# Reading a minibinder's interface with a CBS domain protein

The starting design is a 65-residue minibinder with three helices, and the model cannot settle on where it sits against its target, a CBS domain-containing protein from Cohaesibacter.

Starting design: MLESIRERIKEYIDEGLDNGISPGRTFYEIKDEEKIEDEDLMEFFNLFFEIYLDVVAERAEEEQQ

Target: MASGIQGIGGTRRRRTMAPSSYQAPRSDGEGKKNMSQDARLAFEKAYSETKVGEILNEKGHQIFAITSSMTLSAAVAELAARKIGNMPVIDTNGGLVGVLSERDIVRATAEIGEEALTHSVSAYMTENPKTCSSDALIVNVMQEMTDGHFRHMPVVDGTRLAGVISIRDIVLHRVTEVEYENLRLKQLMVG

A model of the two together, with the target as the first chain:
Amino acid sequence: MASGIQGIGGTRRRRTMAPSSYQAPRSDGEGKKNMSQDARLAFEKAYSETKVGEILNEKGHQIFAITSSMTLSAAVAELAARKIGNMPVIDTNGGLVGVLSERDIVRATAEIGEEALTHSVSAYMTENPKTCSSDALIVNVMQEMTDGHFRHMPVVDGTRLAGVISIRDIVLHRVTEVEYENLRLKQLMVG
Amino acid sequence: MLESIRERIKEYIDEGLDNGISPGRTFYEIKDEEKIEDEDLMEFFNLFFEIYLDVVAERAEEEQQ
């Protein structure tokens, strides 16, 4: 007694999966487009649900930070060596106390010239920076960075710096998820 | 303009898939070769993703022939 035409999905009239509310695949041409749309929707849903902590776990826990007592000259060297424009500033307990950006340095040297370079980071850092927690959604963090025209945001859990998340980190994560969808698409098409 | 490199992006993706190169590696290879700046990364990602899905779908269709 032949009752099935498709594998796990069963026939167009029957399914081995969920109750009768489950939709059958559509026609050939439209089915391919619907599967591409379904993959895109699943990808965007995953993006909407991903938390900052997941990104930090993926990139590792090495944190590049400077201390508030460091001289501005030393901080400039750190920014230049790492080719970054922004670093979190921590106290001796590892707590976030500010951020130092290239813009802060430009402002300081414009005001008092080379003398600024001998002063401490704490004298010129931005206090009370925008931060997020490990529980924050990356979609919201990306929006804040885009709207605020900055590319890095310190991640703070309680009072301690947990890491830094960047636009680059989020984009890399999304590209990695594309690889997972590619494998699913190949399996569905072969099936 | 990112639109002007659309066909080259497709060629990079096809070559990467042929050689078993991950989409992440392909993405950053294109970024480097086409000198795409960090501030354009999200726009580039959206274009890359659109093209990547199209290429994968085309390849899946061809394999069924």
């Amino acid at each position: 007694m032949a009752s099935g035409i498709q594998g796990i999905g069963g026939t167009r009239r029957r399914r081995t999966m969920a109750p009768s509310s489950y939709q059958a695949p559509r026609s050939d041409g439209e089915g391919k487009k619907n599967m591409s749309q379904d993959a895109r929707l699943a990808f965007e849903k995953a993006y909407s649900e991903t938390k900052v902590g997941e990104i930090l776990n993926e990139k590792g826990h090495q944190i590049f930070a400077i201390t508030s007592s460091m001289t501005l000259s030393a901080a400039v060297a750190e920014l230049a060596a790492r080719k970054i424009g922004n670093m979190p500033v921590i106290d001796t307990n590892g707590g976030l106390v500010g951020v130092l950006s290239e813009r802060d340095i430009v402002r300081a040297t414009a005001e008092i010239g080379e003398e600024a370079l001998t002063h401490s980071v704490s004298a010129y850092m931005t206090e009370n920076p925008k931060t997020c927690s490990s529980d924050a959604l990356i979609v919201n963090v990306m929006q804040e960075m885009t709207d605020g025209h900055f590319r890095h945001m310190p991640v703070v859990d309680g009072t301690r710096l947990a890491g830094v998340i960047s636009i680059r980190d989020i984009v890399l994560h999304r590209v990695t998820e594309v690889e997972y969808e590619n494998l699913r698409l190949k399996q569905l098409m072969v099936g | 303009m990112l639109e002007s490199i659309r066909e080259r992006i497709k060629e990079y993706i096809d070559e990467g898939l042929d050689n078993g190169i991950s989409p992440g590696r392909t993405f950053y290879e294109i970024k480097d070769e086409e000198k795409i700046e960090d501030e354009d990364l999200m726009e580039f990602f959206n274009l890359f993703f659109e093209i990547y899905l199209d290429v994968v779908a085309e390849r899946a269709e061809e394999e069924q022939q």

Every structure and outcome here is computed, with nothing measured in a lab. Each trial alters the parent sequence, meaning the best design so far, and is compared with it.

## P23V

What happens to predicted binding if we go with P23V? It improves, and the swap is kept. The binder now has a defined placement, with Val23 in helix 2 resting against target Val178 and Glu179 and making a backbone hydrogen bond to the latter. Proline lacks a backbone amide hydrogen, so supplying one may be part of the benefit.

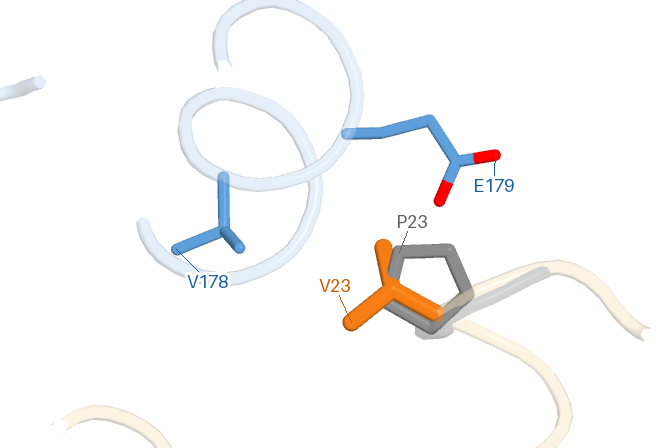
P23V near target Val178 and Glu179, with the old binder overlaid on the new pose, the old side chain gray, the new orange and target residues blue. Dashes in these pictures mark polar contacts in a single prediction; the description keeps to bonds found in a majority of the models.

## E63A

Does E63A raise predicted binding? No, it lowers it, so the parent sequence stands. Neither side chain at this helix 3 position keeps in contact with the target. The binder shifts, but the contacts do not explain the loss.

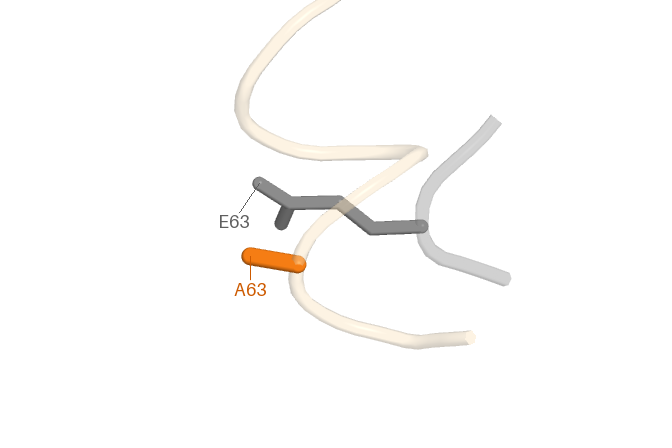
E63A, with no target residue close enough to draw.

## E34Q and N46K

What would you predict for target engagement with E34Q and N46K? Probably weaker engagement, the model says, and both are dropped. Binder Glu34 has no steady partner, whereas Asn46 in helix 3 hydrogen-bonds to target Arg174. The variant cannot be placed reliably. Lysine may repel that arginine, though neither swap is tested alone.

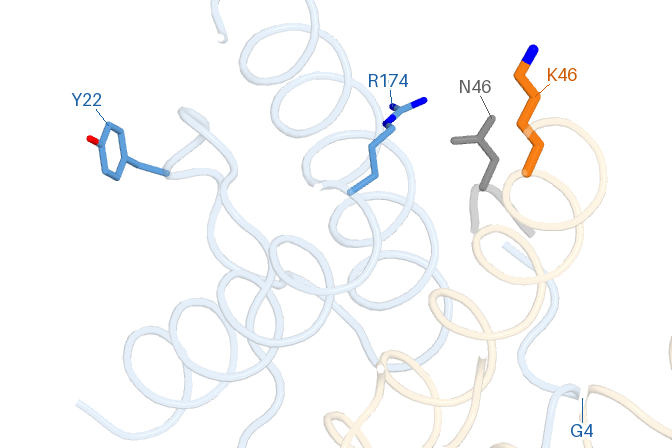
N46K near target Gly4, Tyr22 and Arg174.

## A57D

Which direction does predicted binding move with A57D? Sharply downward, so alanine stays. Ala57 in helix 3 has no lasting target contact, yet aspartate leaves the binder's placement uncertain. Contacts offer no explanation, although aspartate's poor fit in helices might contribute.

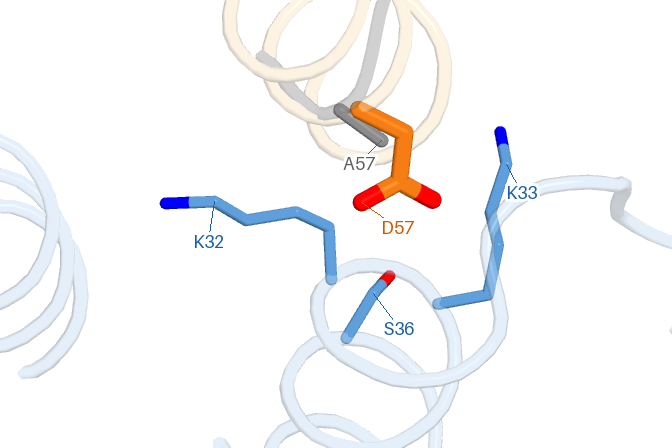
A57D overlaid on the earlier pose, near target Lys32, Lys33 and Ser36.

## E37S and F45Y

What happens if we go with E37S and F45Y? Predicted binding gets much weaker, and neither is kept. Binder Glu37 lies in a loop without a regular partner, but Phe45 in helix 3 nestles against target Phe43, Arg174, Val175 and Val178. The variant has no dependable pose, perhaps because that largely nonpolar patch accommodates a hydroxyl poorly.

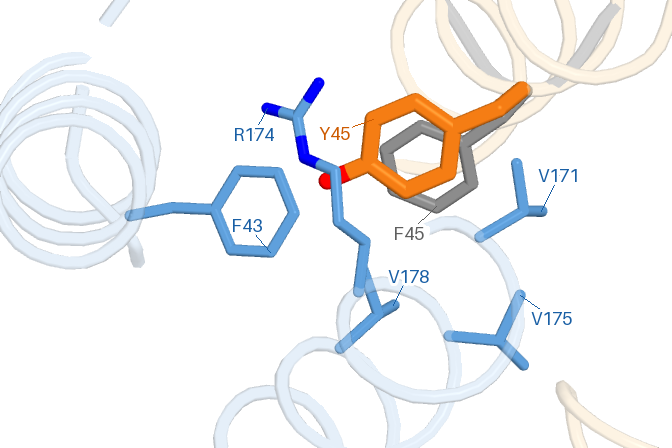
F45Y overlaid on the earlier pose, among target Phe43, Val171, Arg174, Val175 and Val178.

## E39Q and F45Y

Does pairing E39Q with F45Y raise predicted binding? No, it lowers it greatly, and the parent sequence stands. Glu39 in helix 3 only grazes target Arg151 and Ile167 beforehand, and afterward the placement is again unresolved. Two large losses sharing F45Y cast suspicion on the tyrosine without isolating it.

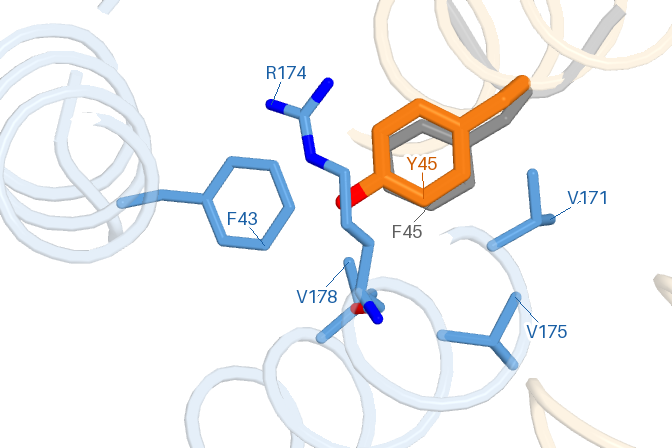
F45Y on the earlier pose, beside target Phe43, Val171, Arg174, Val175 and Val178.

## E3Y and N46L

What consequence would you expect from E3Y and N46L? Much weaker engagement is predicted, and both are discarded. Glu3 in helix 1 has no stable target contact, while leucine's side chain cannot reproduce Asn46's hydrogen bond to target Arg174. That loss may explain why no clear pose emerges, but Tyr3 could contribute.

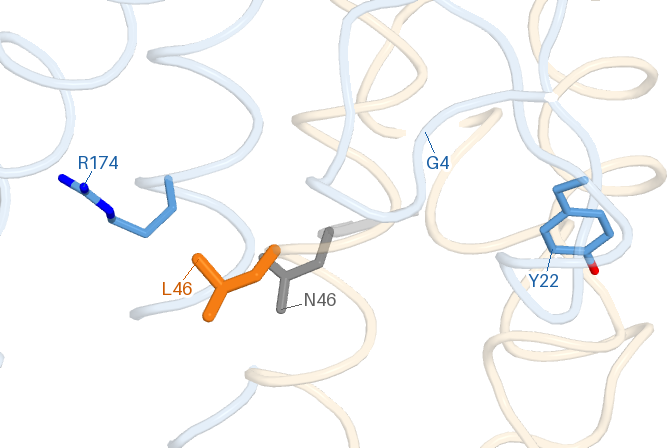
N46L near target Gly4, Tyr22 and Arg174.

## M1K and R6M

Which way does predicted binding move with M1K and R6M? Upward, and both join the parent sequence. Binder position 1 has no steady partner before or after. In helix 1, Arg6 also has none, but Met6 lies against target Tyr22, a natural pairing of methionine with an aromatic ring. The binder repositions, and its Glu50 gains a salt bridge to target Arg40. The credit belongs to the pair.

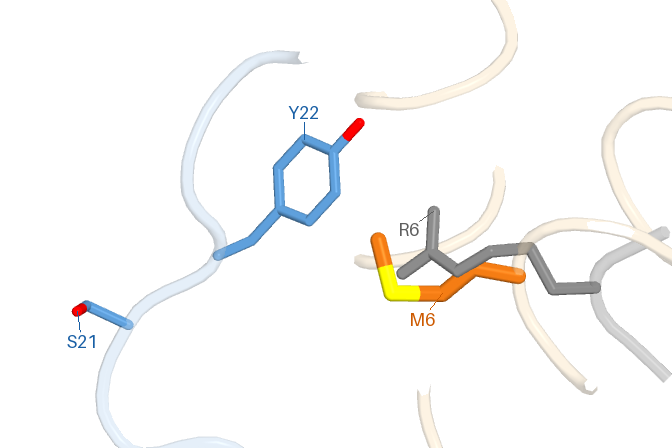
R6M near target Ser21 and Tyr22.

## E43F

What happens to predicted binding with E43F? It gets weaker, so glutamate stays. The binder moves, but neither residue at this helix 3 position holds a target contact, leaving the cause unclear.

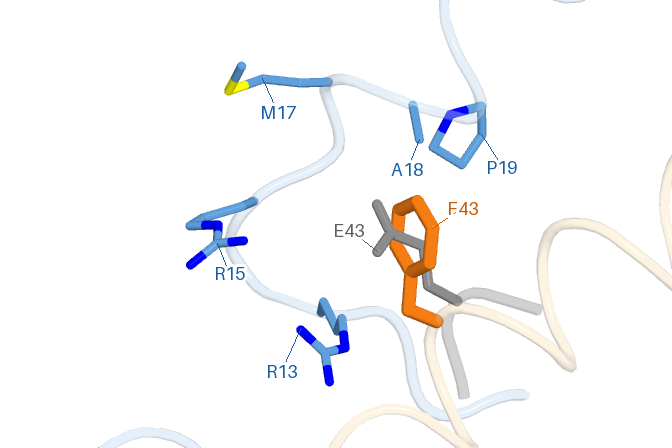
E43F near target Arg13, Arg15, Met17, Ala18 and Pro19.

## L2V and D54I

Do L2V and D54I raise predicted binding? No, it falls steeply, and both are dropped. Position 2 in helix 1 lacks a consistent partner either way. Asp54 in helix 3 brushes target Ala24 and Pro25, and Ile54 loses even that as the pose changes. Such light contacts hardly explain the fall; two beta-branched side chains might unsettle their helices.

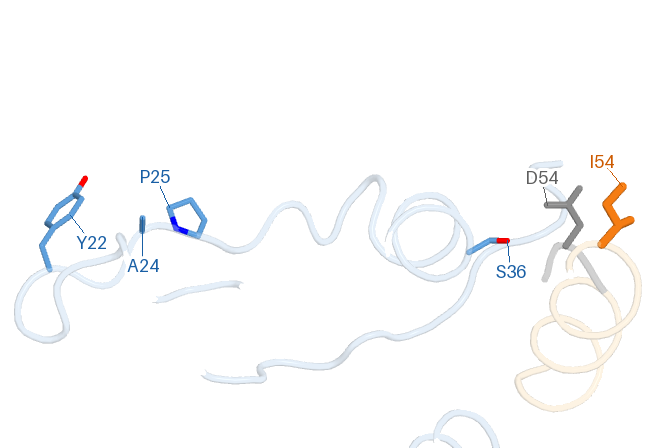
D54I near target Tyr22, Ala24, Pro25 and Ser36.

## E63A on the current parent sequence

What would you predict for E63A now that the binder carries Lys1 and Met6? Probably stronger engagement, by the model's account, and the swap is kept. The pose adjusts, though neither Glu63 nor Ala63 has a steady contact to explain the gain. The same swap hurt earlier, so its computed effect appears to depend on the rest of the sequence.

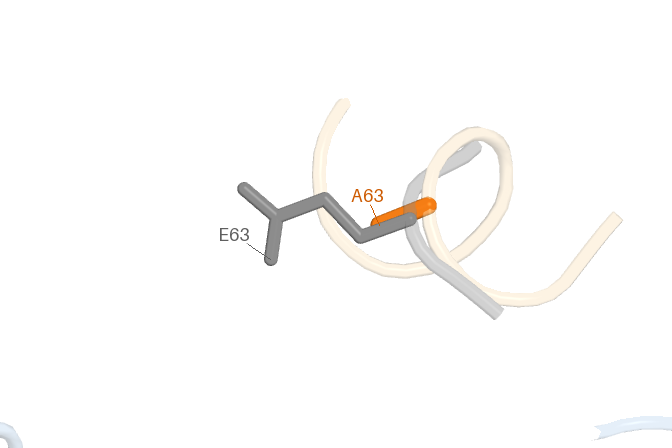
E63A, with the old binder overlaid on the new pose and no target residue near enough to draw.

## F49L and L53Q

Which direction does predicted binding take with F49L and L53Q? Downward, so neither helix 3 swap survives. Leu49 retains Phe49's contacts with target Phe43 and Val178. Leu53 rests on target Ser36 and Arg40; in the shifted pose, Gln53 loses the serine but still touches the arginine and hydrogen-bonds to it. The new bond may not repay the reduced nonpolar surface at both positions.

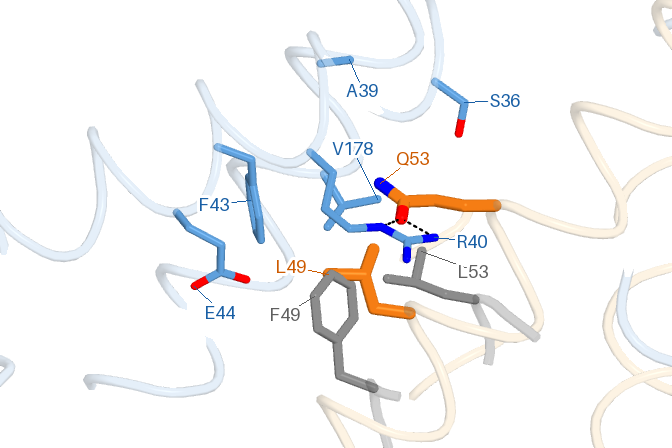
F49L and L53Q near target Ser36, Arg40, Phe43 and Val178.

## S22E and E39D

What happens if we choose S22E and E39D? Predicted binding gets far weaker, and both are set aside. Beforehand, binder loop residue Ser22 skims target Glu179, and Glu39 skims target Arg151 and Ile167. Afterward, no placement is convincing. Glu22 may repel the target's glutamate, or the shorter Asp39 may reach its arginine less easily.

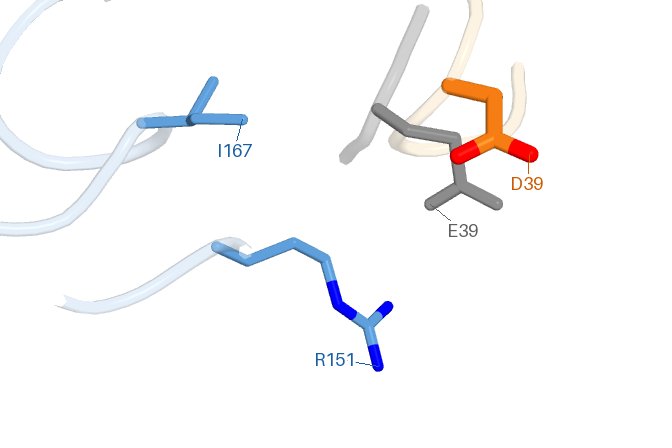
E39D overlaid on the earlier pose, near target Arg151 and Ile167.

## A57D on the current parent sequence

Does A57D raise predicted binding in this background? No, it lowers it, and alanine remains. Binder Ala57 now sits against target Lys32, whereas Asp57 hydrogen-bonds to target Ser36 in an altered pose. Aspartate loses whether or not alanine has a contact to give up, which is consistent with a cost to the helix.

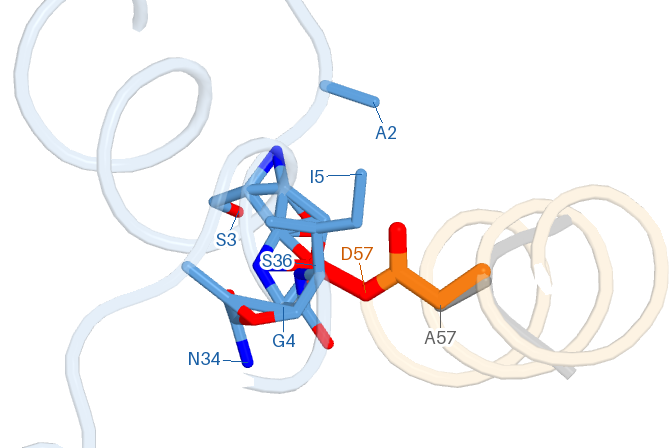
A57D near target Gly4, Ile5, Asn34 and Ser36, with the old binder overlaid on the new pose.

## F49Y and A60L

What would you expect from F49Y and A60L? Stronger engagement is predicted, and both helix 3 swaps are carried forward. Tyr49 keeps the ring's contacts with target Phe43 and Val178, adds Arg40 and hydrogen-bonds to Glu181. Where Ala60 only grazes target Met35, Leu60 settles against Met189.

As the binder shifts, its Val23 trades target Glu179 for Asn182, its Glu61 gains a salt bridge to target Lys32, and its Leu53 leaves target Ser36. A partnered hydroxyl and a larger nonpolar side chain could both help, but their effects are not separated.

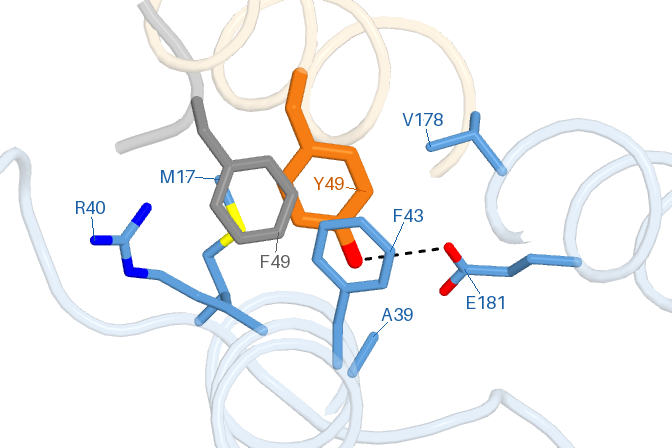
F49Y among target Arg40, Phe43, Val178 and Glu181.

## L17Y

Which way does predicted binding move with L17Y? Downward, so leucine stays. Leu17 in helix 1 lightly touches target Asn182 and Lys186, while Tyr17 leans firmly on Lys186. The binder moves, and its Val23 regains target Glu179, but its Tyr28 loses target Val175. The added contacts may cost more useful nonpolar packing.

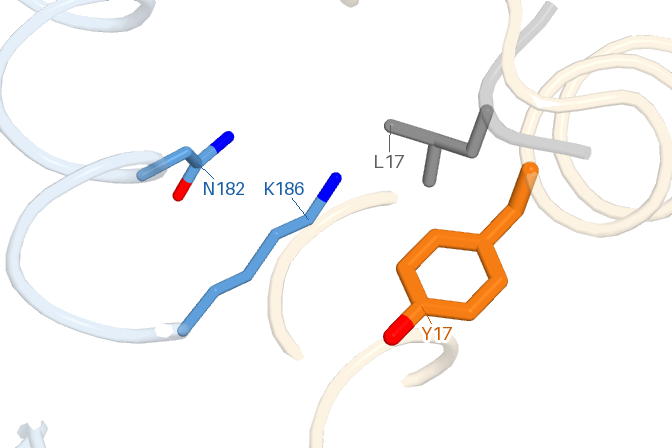
L17Y near target Asn182 and Lys186.

## What this target wants

The best design carries M1K, R6M, P23V, F49Y, A60L and E63A. It is predicted to bind far better than the start, with a confidently modelled interface.

Final design: KLESIMERIKEYIDEGLDNGISVGRTFYEIKDEEKIEDEDLMEFFNLFYEIYLDVVAERLEEAQQ

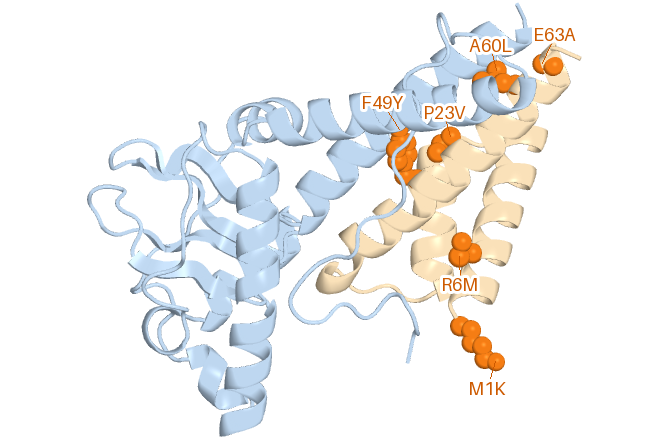
The final complex, with the target pale blue, the binder pale orange and side chains changed from the start as orange spheres.

The predictions favor a nonpolar and aromatic face along the target's helical stretch from Val171 to Met189. Binder helix 2 supplies Val23, Phe27 and Tyr28, and helix 3 supplies Leu41, Met42, Phe45, Tyr49, Tyr52, Val56, Leu60 and Ala63, which in the final pose reaches target Met189.

Around that face, they favor matched polar partners. Binder Asp38, Glu39, Glu50 and Glu61 form salt bridges with target Arg168, Arg151, Arg40 and Lys32, respectively. Binder Asn46 and Tyr49 hydrogen-bond to target Arg174 and Glu181.

They disfavor proline at binder position 23, aspartate at 57, tyrosine at 17 and phenylalanine at 43. Less certainly, since these swaps come in pairs, they also argue for keeping Phe45 free of a hydroxyl, asparagine at 46, an aromatic ring at 49 and leucine at 53.